Target, an SMI1/KNR4 family protein: MLLELTEIESKLHEKFSIFEGDMDDLTMKKGGFSIDEVGTLEKRLNITLHDKFKKFVLNYNLNNFSLGSFMFGNGGSYLDKLFELNSKNDLIQWWGEGERPKNLLLVTYNDPYSVLLEVDSGRIYAITDESDLNNIKPISFDFCFFFRGVGTSFLNKIDATDVEKLVGSEDKFFWSCL

Starting minibinder: SVLEAEAELGGSPYMIRMLARLRRVVESFMRRTGHEAEADRAYRELLERLKAEGITTLAKAELVMYDVLVPYAN

This is the structural model for those sequences.
Amino acid sequence: MLLELTEIESKLHEKFSIFEGDMDDLTMKKGGFSIDEVGTLEKRLNITLHDKFKKFVLNYNLNNFSLGSFMFGNGGSYLDKLFELNSKNDLIQWWGEGERPKNLLLVTYNDPYSVLLEVDSGRIYAITDESDLNNIKPISFDFCFFFRGVGTSFLNKIDATDVEKLVGSEDKFFWSCL
Amino acid sequence: SVLEAEAELGGSPYMIRMLARLRRVVESFMRRTGHEAEADRAYRELLERLKAEGITTLAKAELVMYDVLVPYAN
């Protein structure tokens, strides 16, 4: 059984709050992002976010947060990190040469994995620098199922095969390698 | 020594960053809970468990650190 989002939030707080600021990135911050903040990100990246992902960030604050080694906000703003990771730079781009594919957005990472949202379908993929973007399989139905899969795997020690079925993974390696 | 235990876990950039974070948390927590004198021992216990269990990811290491530190929480 996958944990609900509120259960993940509560369990993270229960387990890690005793560290009083030393591990603030393992507990979720209160609130969500504003409609204006999300709209600004969409304009800067020239995309329309999938409705399920947008609803998620309007309700859950991913600033300075990691879940099961997946990084969302690295010591700061998650939305700024999203812009940074999905914009062209001189060093390393998860998509390689040229422009970012318009239908894909990196939404979190856990080295060596970049986790991608397909903006039209809402499906989630995981890639490495060795992946062929033309031959990838989804690792979950949508961002919420991905998040719940990671949270459940981190908090409850569930079998990878069960997680794969519950989140709708068509990939056989990602969840077993966590 | 702590340095030797850290070296046995490997020197990748990821591992270096992971160990630095774990050390900072252990030292801060042990100081705040009145166990500063035991901080090096707690950190060495953490490192030995990471080595013995073959743990190479931050998420798993943080679970082990919780187990090591929770006895000092009161």

All structures and outcomes described here were predicted by a model, and none was measured experimentally.

## Round 1: L63E

Leu63, on helix 4 of the binder, rested against target Lys15 and Phe154. With L63E, the design was far less likely to bind, by the model, and the starting design remained the parent for further swaps. The variant could not be placed reliably on the target. Glutamate probably brought a charge into a site suited to leucine's nonpolar shape.

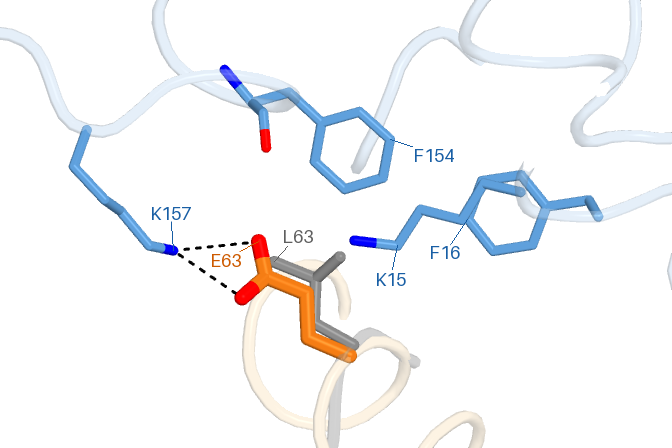
L63E beside target Lys15, Phe16, Phe154 and Lys157, with the old side chain gray, the new one orange and target residues blue. Each close-up shows one of several predicted models, with close polar atoms joined by dashes; the description keeps to bonds found in a majority of the models.

## Round 2: F29Y

F29Y added a hydroxyl to Phe29 on binder helix 2, whose ring contacted target Ile18 and Phe19. The variant underperformed the parent in silico and was dropped. Its binding geometry was uncertain, but this hydrophobic patch may prefer an unsubstituted ring.

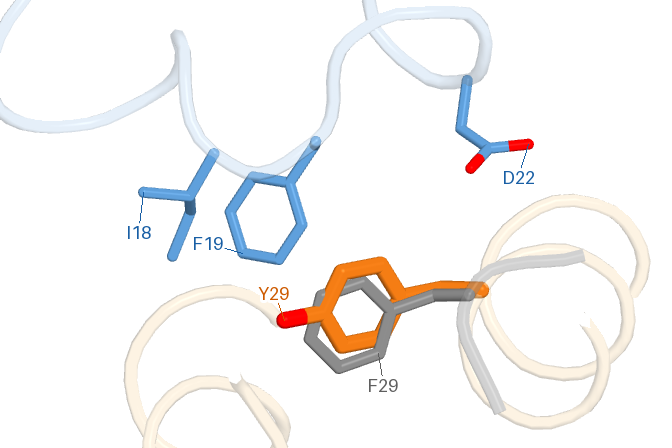
F29Y with target Ile18, Phe19 and Asp22.

## Round 3: R32H

Arg32, on binder helix 2, formed salt bridges with target Glu20 and Asp22 and a hydrogen bond to the backbone of target Phe19. R32H was expected to reduce affinity sharply and was not kept. No dependable complex emerged. Histidine, shorter and mostly neutral, probably could not replace arginine against these acidic residues.

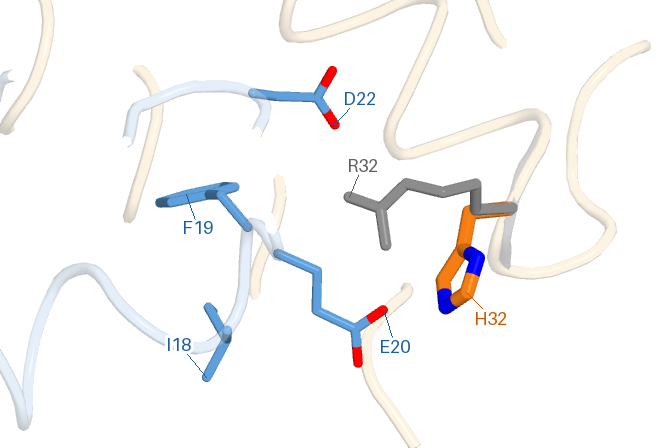
R32H, overlaid on the parent's pose, with target Ile18, Phe19, Glu20 and Asp22.

## Round 4: R32D

R32D reversed the charge of the same binder arginine, the partner of target Glu20 and Asp22. By the model, binding became much less likely, so arginine stayed. The new contacts were unresolved, though aspartate would presumably forfeit the salt bridges and repel both carboxylates.

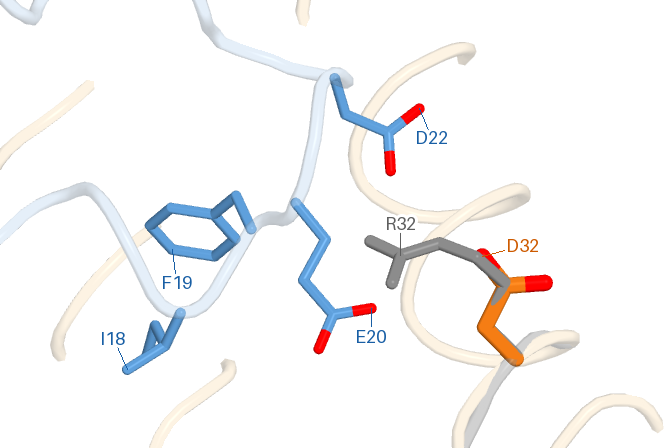
R32D, overlaid on the parent's pose, with target Ile18, Phe19, Glu20 and Asp22.

## Round 5: F29I

F29I put a branched aliphatic side chain where binder Phe29 met target Ile18 and Phe19. The swap was expected to reduce affinity and was discarded. The model gave no reliable placement. Together with the tyrosine result, this suggested that phenylalanine's particular shape mattered as well as its hydrophobicity.

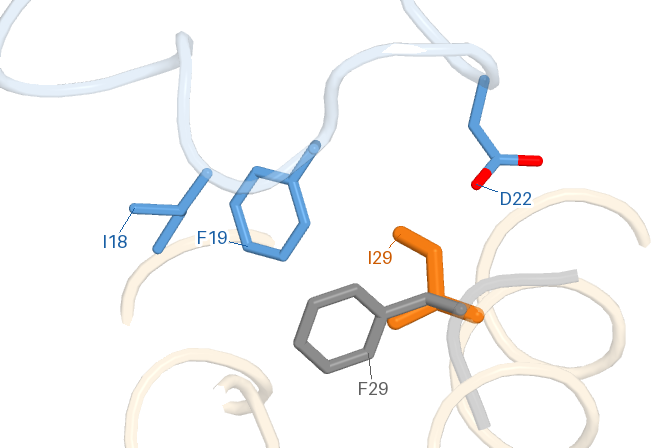
F29I with target Ile18, Phe19 and Asp22.

## Round 6: T57S

T57S removed a methyl group from Thr57, a binder loop residue that only grazed target Ser69. Performance in silico was essentially unchanged, and the parent was retained. Serine made no consistent target contact, so this position probably contributed little.

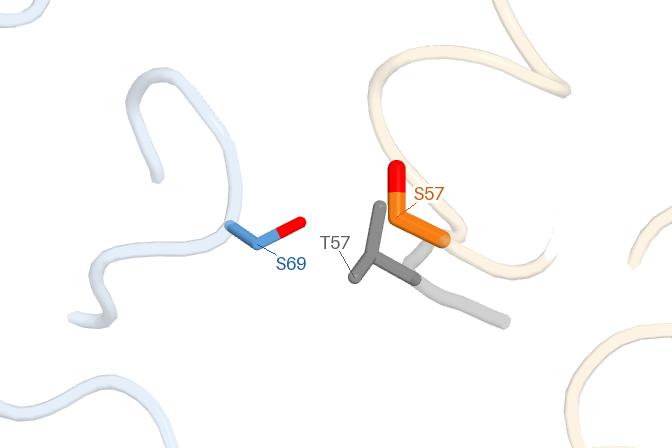
T57S with target Ser69.

## Round 7: S28Y

S28Y enlarged Ser28 on binder helix 2, which hydrogen-bonded to target Asp22. The variant was about as likely to bind as the parent, by the model, and was not adopted. Tyrosine only brushed Asp22, and the binder shifted. Its Phe29 gained contacts with target Asp22 and Met23, and its Arg32 hydrogen-bonded to the backbone of target Gly21. Meanwhile, binder Arg21 lost its salt bridge to target Asp25, and binder Val25 and Arg32 lost packing against target Asp22 and Glu20, respectively. These changes may have cancelled out.

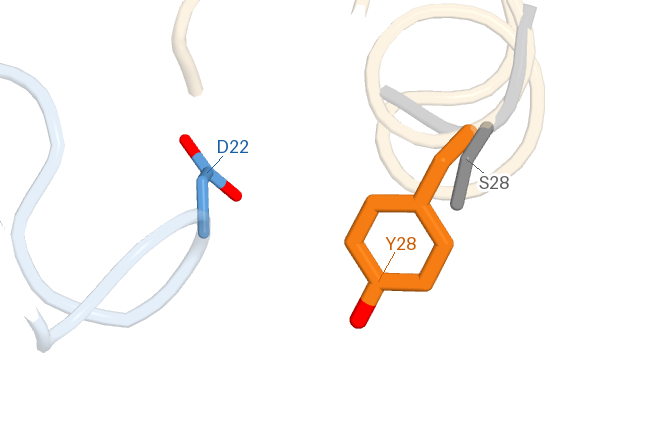
S28Y with target Asp22, the parent overlaid on the new pose.

## Round 8: M65V

M65V shortened Met65 on binder helix 4, which lay against target Met23. Expected affinity hardly changed, and methionine was kept. Valine contacted target Phe19 instead, while binder Ala59 lost its packing against target Ser69. One hydrophobic contact apparently substituted for another.

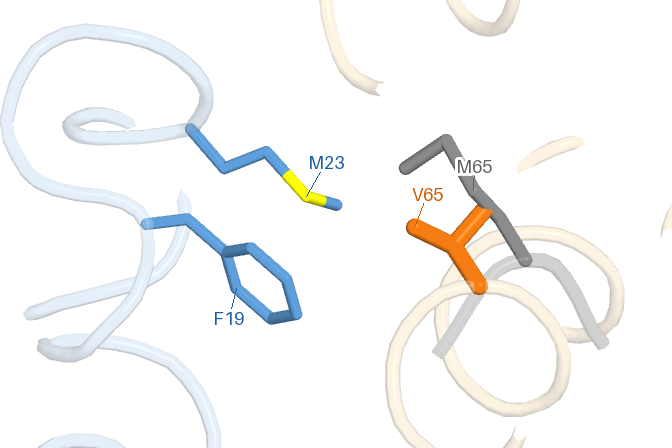
M65V with target Phe19 and Met23.

## Round 9: F29K

F29K placed a positive charge where binder Phe29 had covered target Ile18 and Phe19. The design underperformed by a wide margin in silico and was set aside. Its position on the target was uncertain. Lysine both removed the ring and brought charge to a nonpolar patch, which may explain why it fared worse than tyrosine or isoleucine.

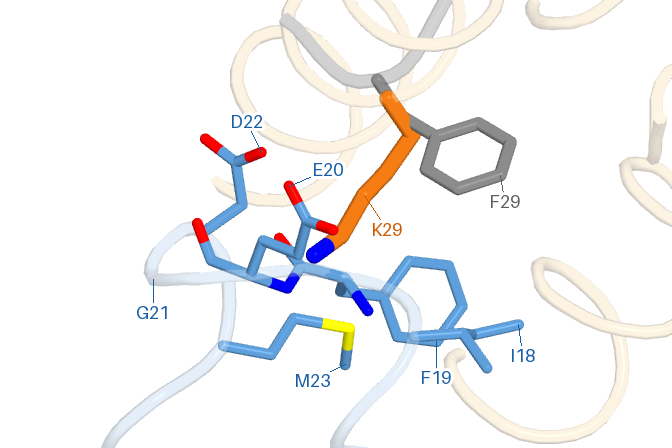
F29K, overlaid on the parent's pose, with target residues Ile18 through Met23.

## Round 10: Y66W

Tyr66, on binder helix 4, sat against target Lys15, Ile18 and Phe19. Y66W made binding far less likely, by the model, and was not retained. No trustworthy arrangement was predicted. The larger indole may not have fitted the space that tyrosine occupied.

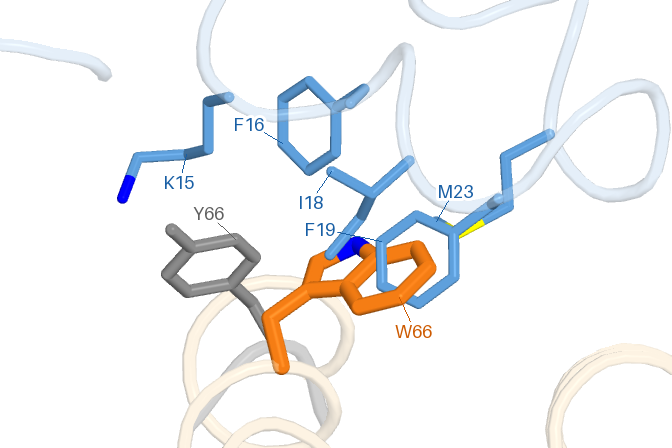
Y66W, overlaid on the parent's pose, with target Lys15, Phe16, Ile18, Phe19 and Met23.

## Round 11: E62G

E62G removed the side chain of Glu62 on binder helix 4, which touched target Met23 and Leu26. The variant outperformed the parent in silico and replaced it. Glycine made only glancing contact with target Phe16 and Phe19, but binder Leu63 now reached Phe16. Binder Val25 lost contact with target Met23, and binder Arg32 lost its packing and salt bridge with target Glu20. Removing a carboxylate from hydrophobic surroundings probably outweighed those losses and may have let the helix settle closer.

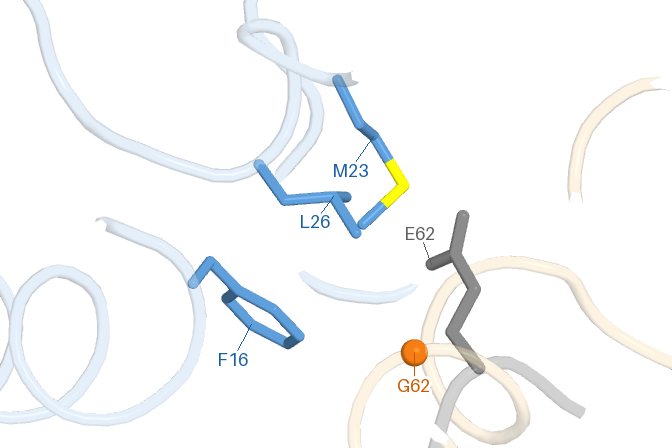
E62G with target Phe16, Met23 and Leu26.

## Round 12: M65L

In the new parent, binder Met65 contacted target Phe19 and Met23. M65L was expected to enhance affinity and was carried forward with E62G. Leucine kept only the Phe19 contact. Binder Arg32 regained its packing and salt bridge with target Glu20, and binder Arg21 hydrogen-bonded to the backbone of target Asp22, while binder Ser28 lost its bond to that residue. Leucine may have fitted Phe19 better than flexible methionine or shorter valine, although valine was tested in a different parent.

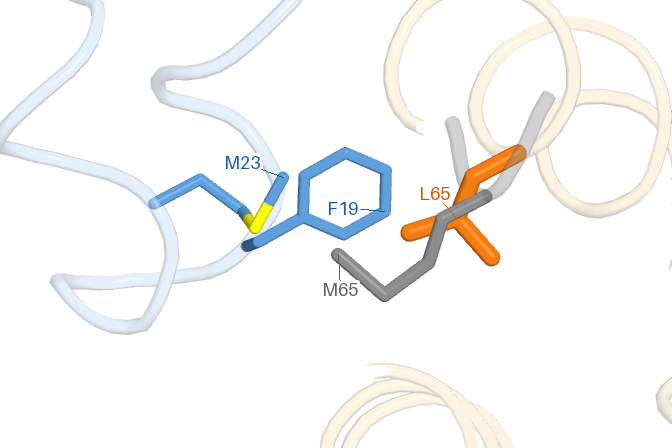
M65L with target Phe19 and Met23.

## Round 13: V25Y

V25Y introduced a ring at Val25 on binder helix 2, which nestled against target Phe19 and Asp22. A large reduction in affinity was expected, so valine stayed. The model could not settle on a binding geometry, possibly because tyrosine was too bulky for this spot.

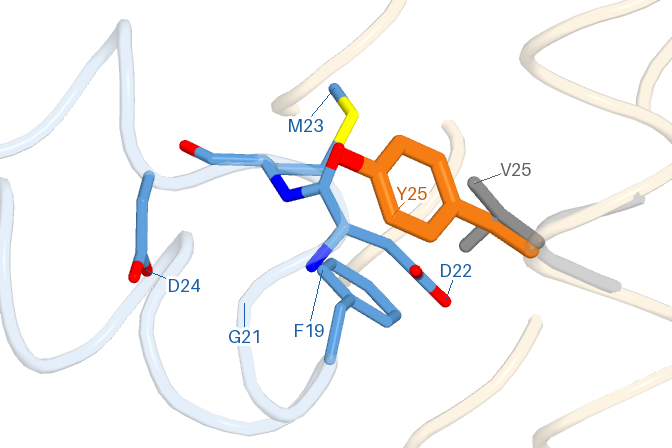
V25Y, overlaid on the parent's pose, with target Phe19, Gly21, Asp22, Met23 and Asp24.

## Round 14: L63E

L63E was tried again, now that binder Leu63 touched target Phe16 as well as Lys15 and Phe154. It greatly underperformed the parent in silico and was dropped. Placement was again unreliable. Any attraction to target Lys15 apparently could not repay the loss of leucine's nonpolar fit.

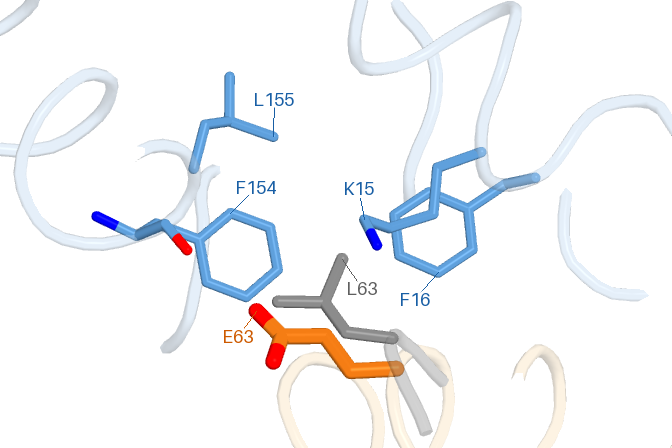
L63E with target Lys15, Phe16, Phe154 and Leu155.

## Round 15: L63V

L63V put a smaller hydrophobic residue where binder Leu63 met target Lys15, Phe16 and Phe154. By the model, this design was much less likely to bind, and leucine was retained. Its contacts could not be assigned with confidence. Valine probably lacked the reach to fill the site, and it is also less favorable in helices.

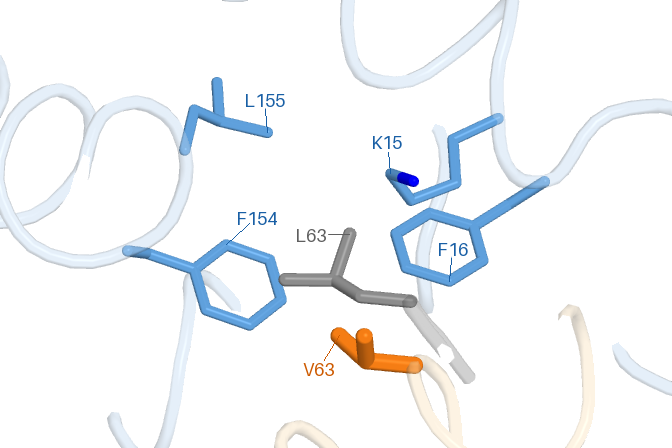
L63V with target Lys15, Phe16, Phe154 and Leu155.

## Round 16: L69A

L69A trimmed Leu69 on binder helix 4, which leaned on target Phe19. The design was more likely to bind, by the model, and became the parent. Alanine still touched Phe19. Binder Tyr66 gained a hydrogen bond to target Glu14, while binder Leu58 lost contact with target Met23. The smaller side chain may have allowed a subtle adjustment that favored the new bond.

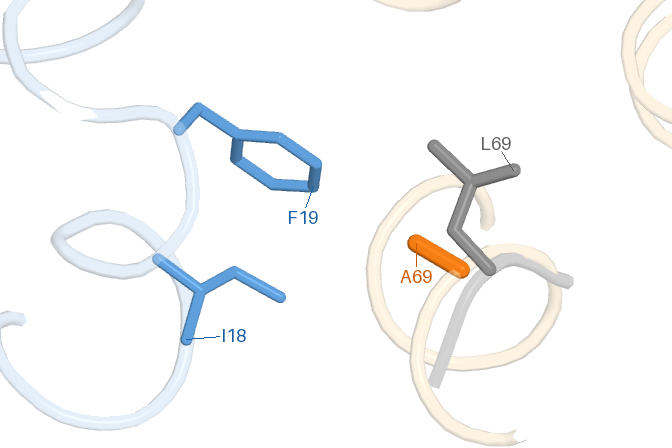
L69A with target Ile18 and Phe19.

## Round 17: L63Y

L63Y placed an aromatic residue at binder Leu63, still in contact with target Lys15, Phe16 and Phe154. The swap was expected to reduce affinity greatly and was rejected. Tyrosine kept only the Lys15 contact, and binder Tyr66 lost its hydrogen bond to target Glu14. As with glutamate and valine, the site appeared to need leucine's combination of size, shape and hydrophobicity.

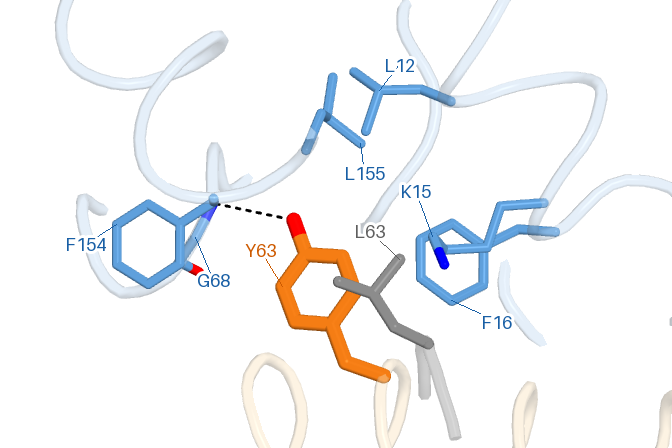
L63Y with target Leu12, Lys15, Phe16, Gly68, Phe154 and Leu155.

## Round 18: Y66R

Y66R replaced binder Tyr66, which hydrogen-bonded to target Glu14 and lay against Glu14, Lys15 and Ile18. The variant underperformed in silico, leaving the parent in place. Arginine bonded to the backbone of target Glu14 and contacted target Lys15 and Phe19, but its positive charge sat close to that of Lys15. Repulsion and the loss of tyrosine's fit probably both contributed.

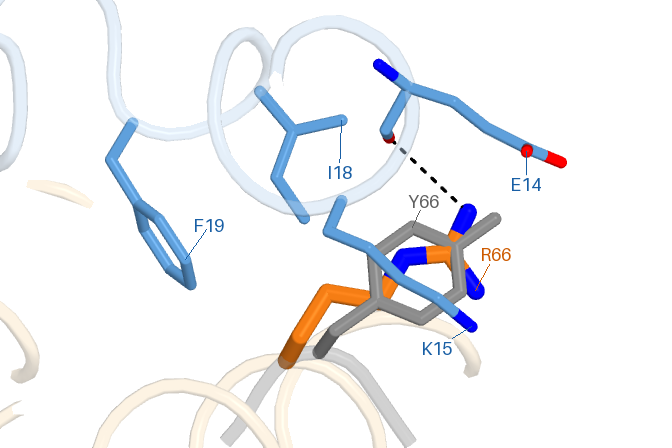
Y66R with target Glu14, Lys15, Ile18 and Phe19.

## Final design and target preferences

The best design combined E62G, M65L and L69A. It far outperformed the starting design in silico, and its interface was predicted with confidence.

Final sequence: SVLEAEAELGGSPYMIRMLARLRRVVESFMRRTGHEAEADRAYRELLERLKAEGITTLAKAGLVLYDVAVPYAN

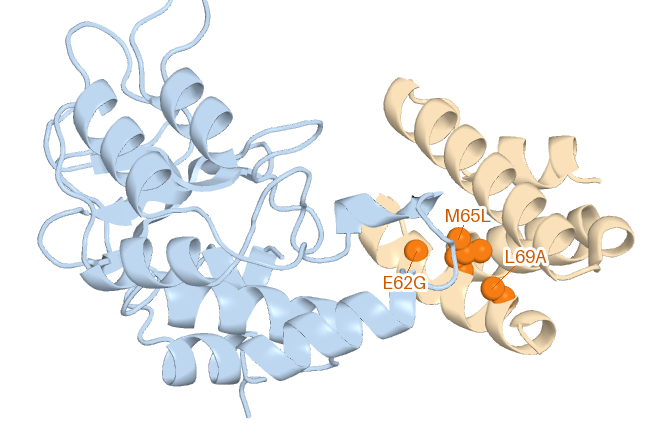
The final complex, with the target pale blue, the binder pale orange and the E62G, M65L and L69A positions as orange spheres.

The predictions favored a binder that covered the target's hydrophobic Phe16, Ile18, Phe19, Met23 and Phe154 with closely fitting side chains. On binder helix 2, this meant compact Val25 and aromatic Phe29, flanked by Arg21 and Arg32, which paired with target Asp25 and Glu20. On binder helix 4, it meant Leu63 against the target's Phe16 and Phe154, and Tyr66 for both packing and a hydrogen bond. Nearby, the model preferred glycine at binder position 62, leucine at 65 and alanine at 69, while positions 28 and 57 tolerated the swaps tried. It disfavored charge at binder positions 29 and 63, a smaller or larger residue at 63, a bulky ring at 25, tryptophan or arginine at 66, and loss of the long, positive side chain at 32.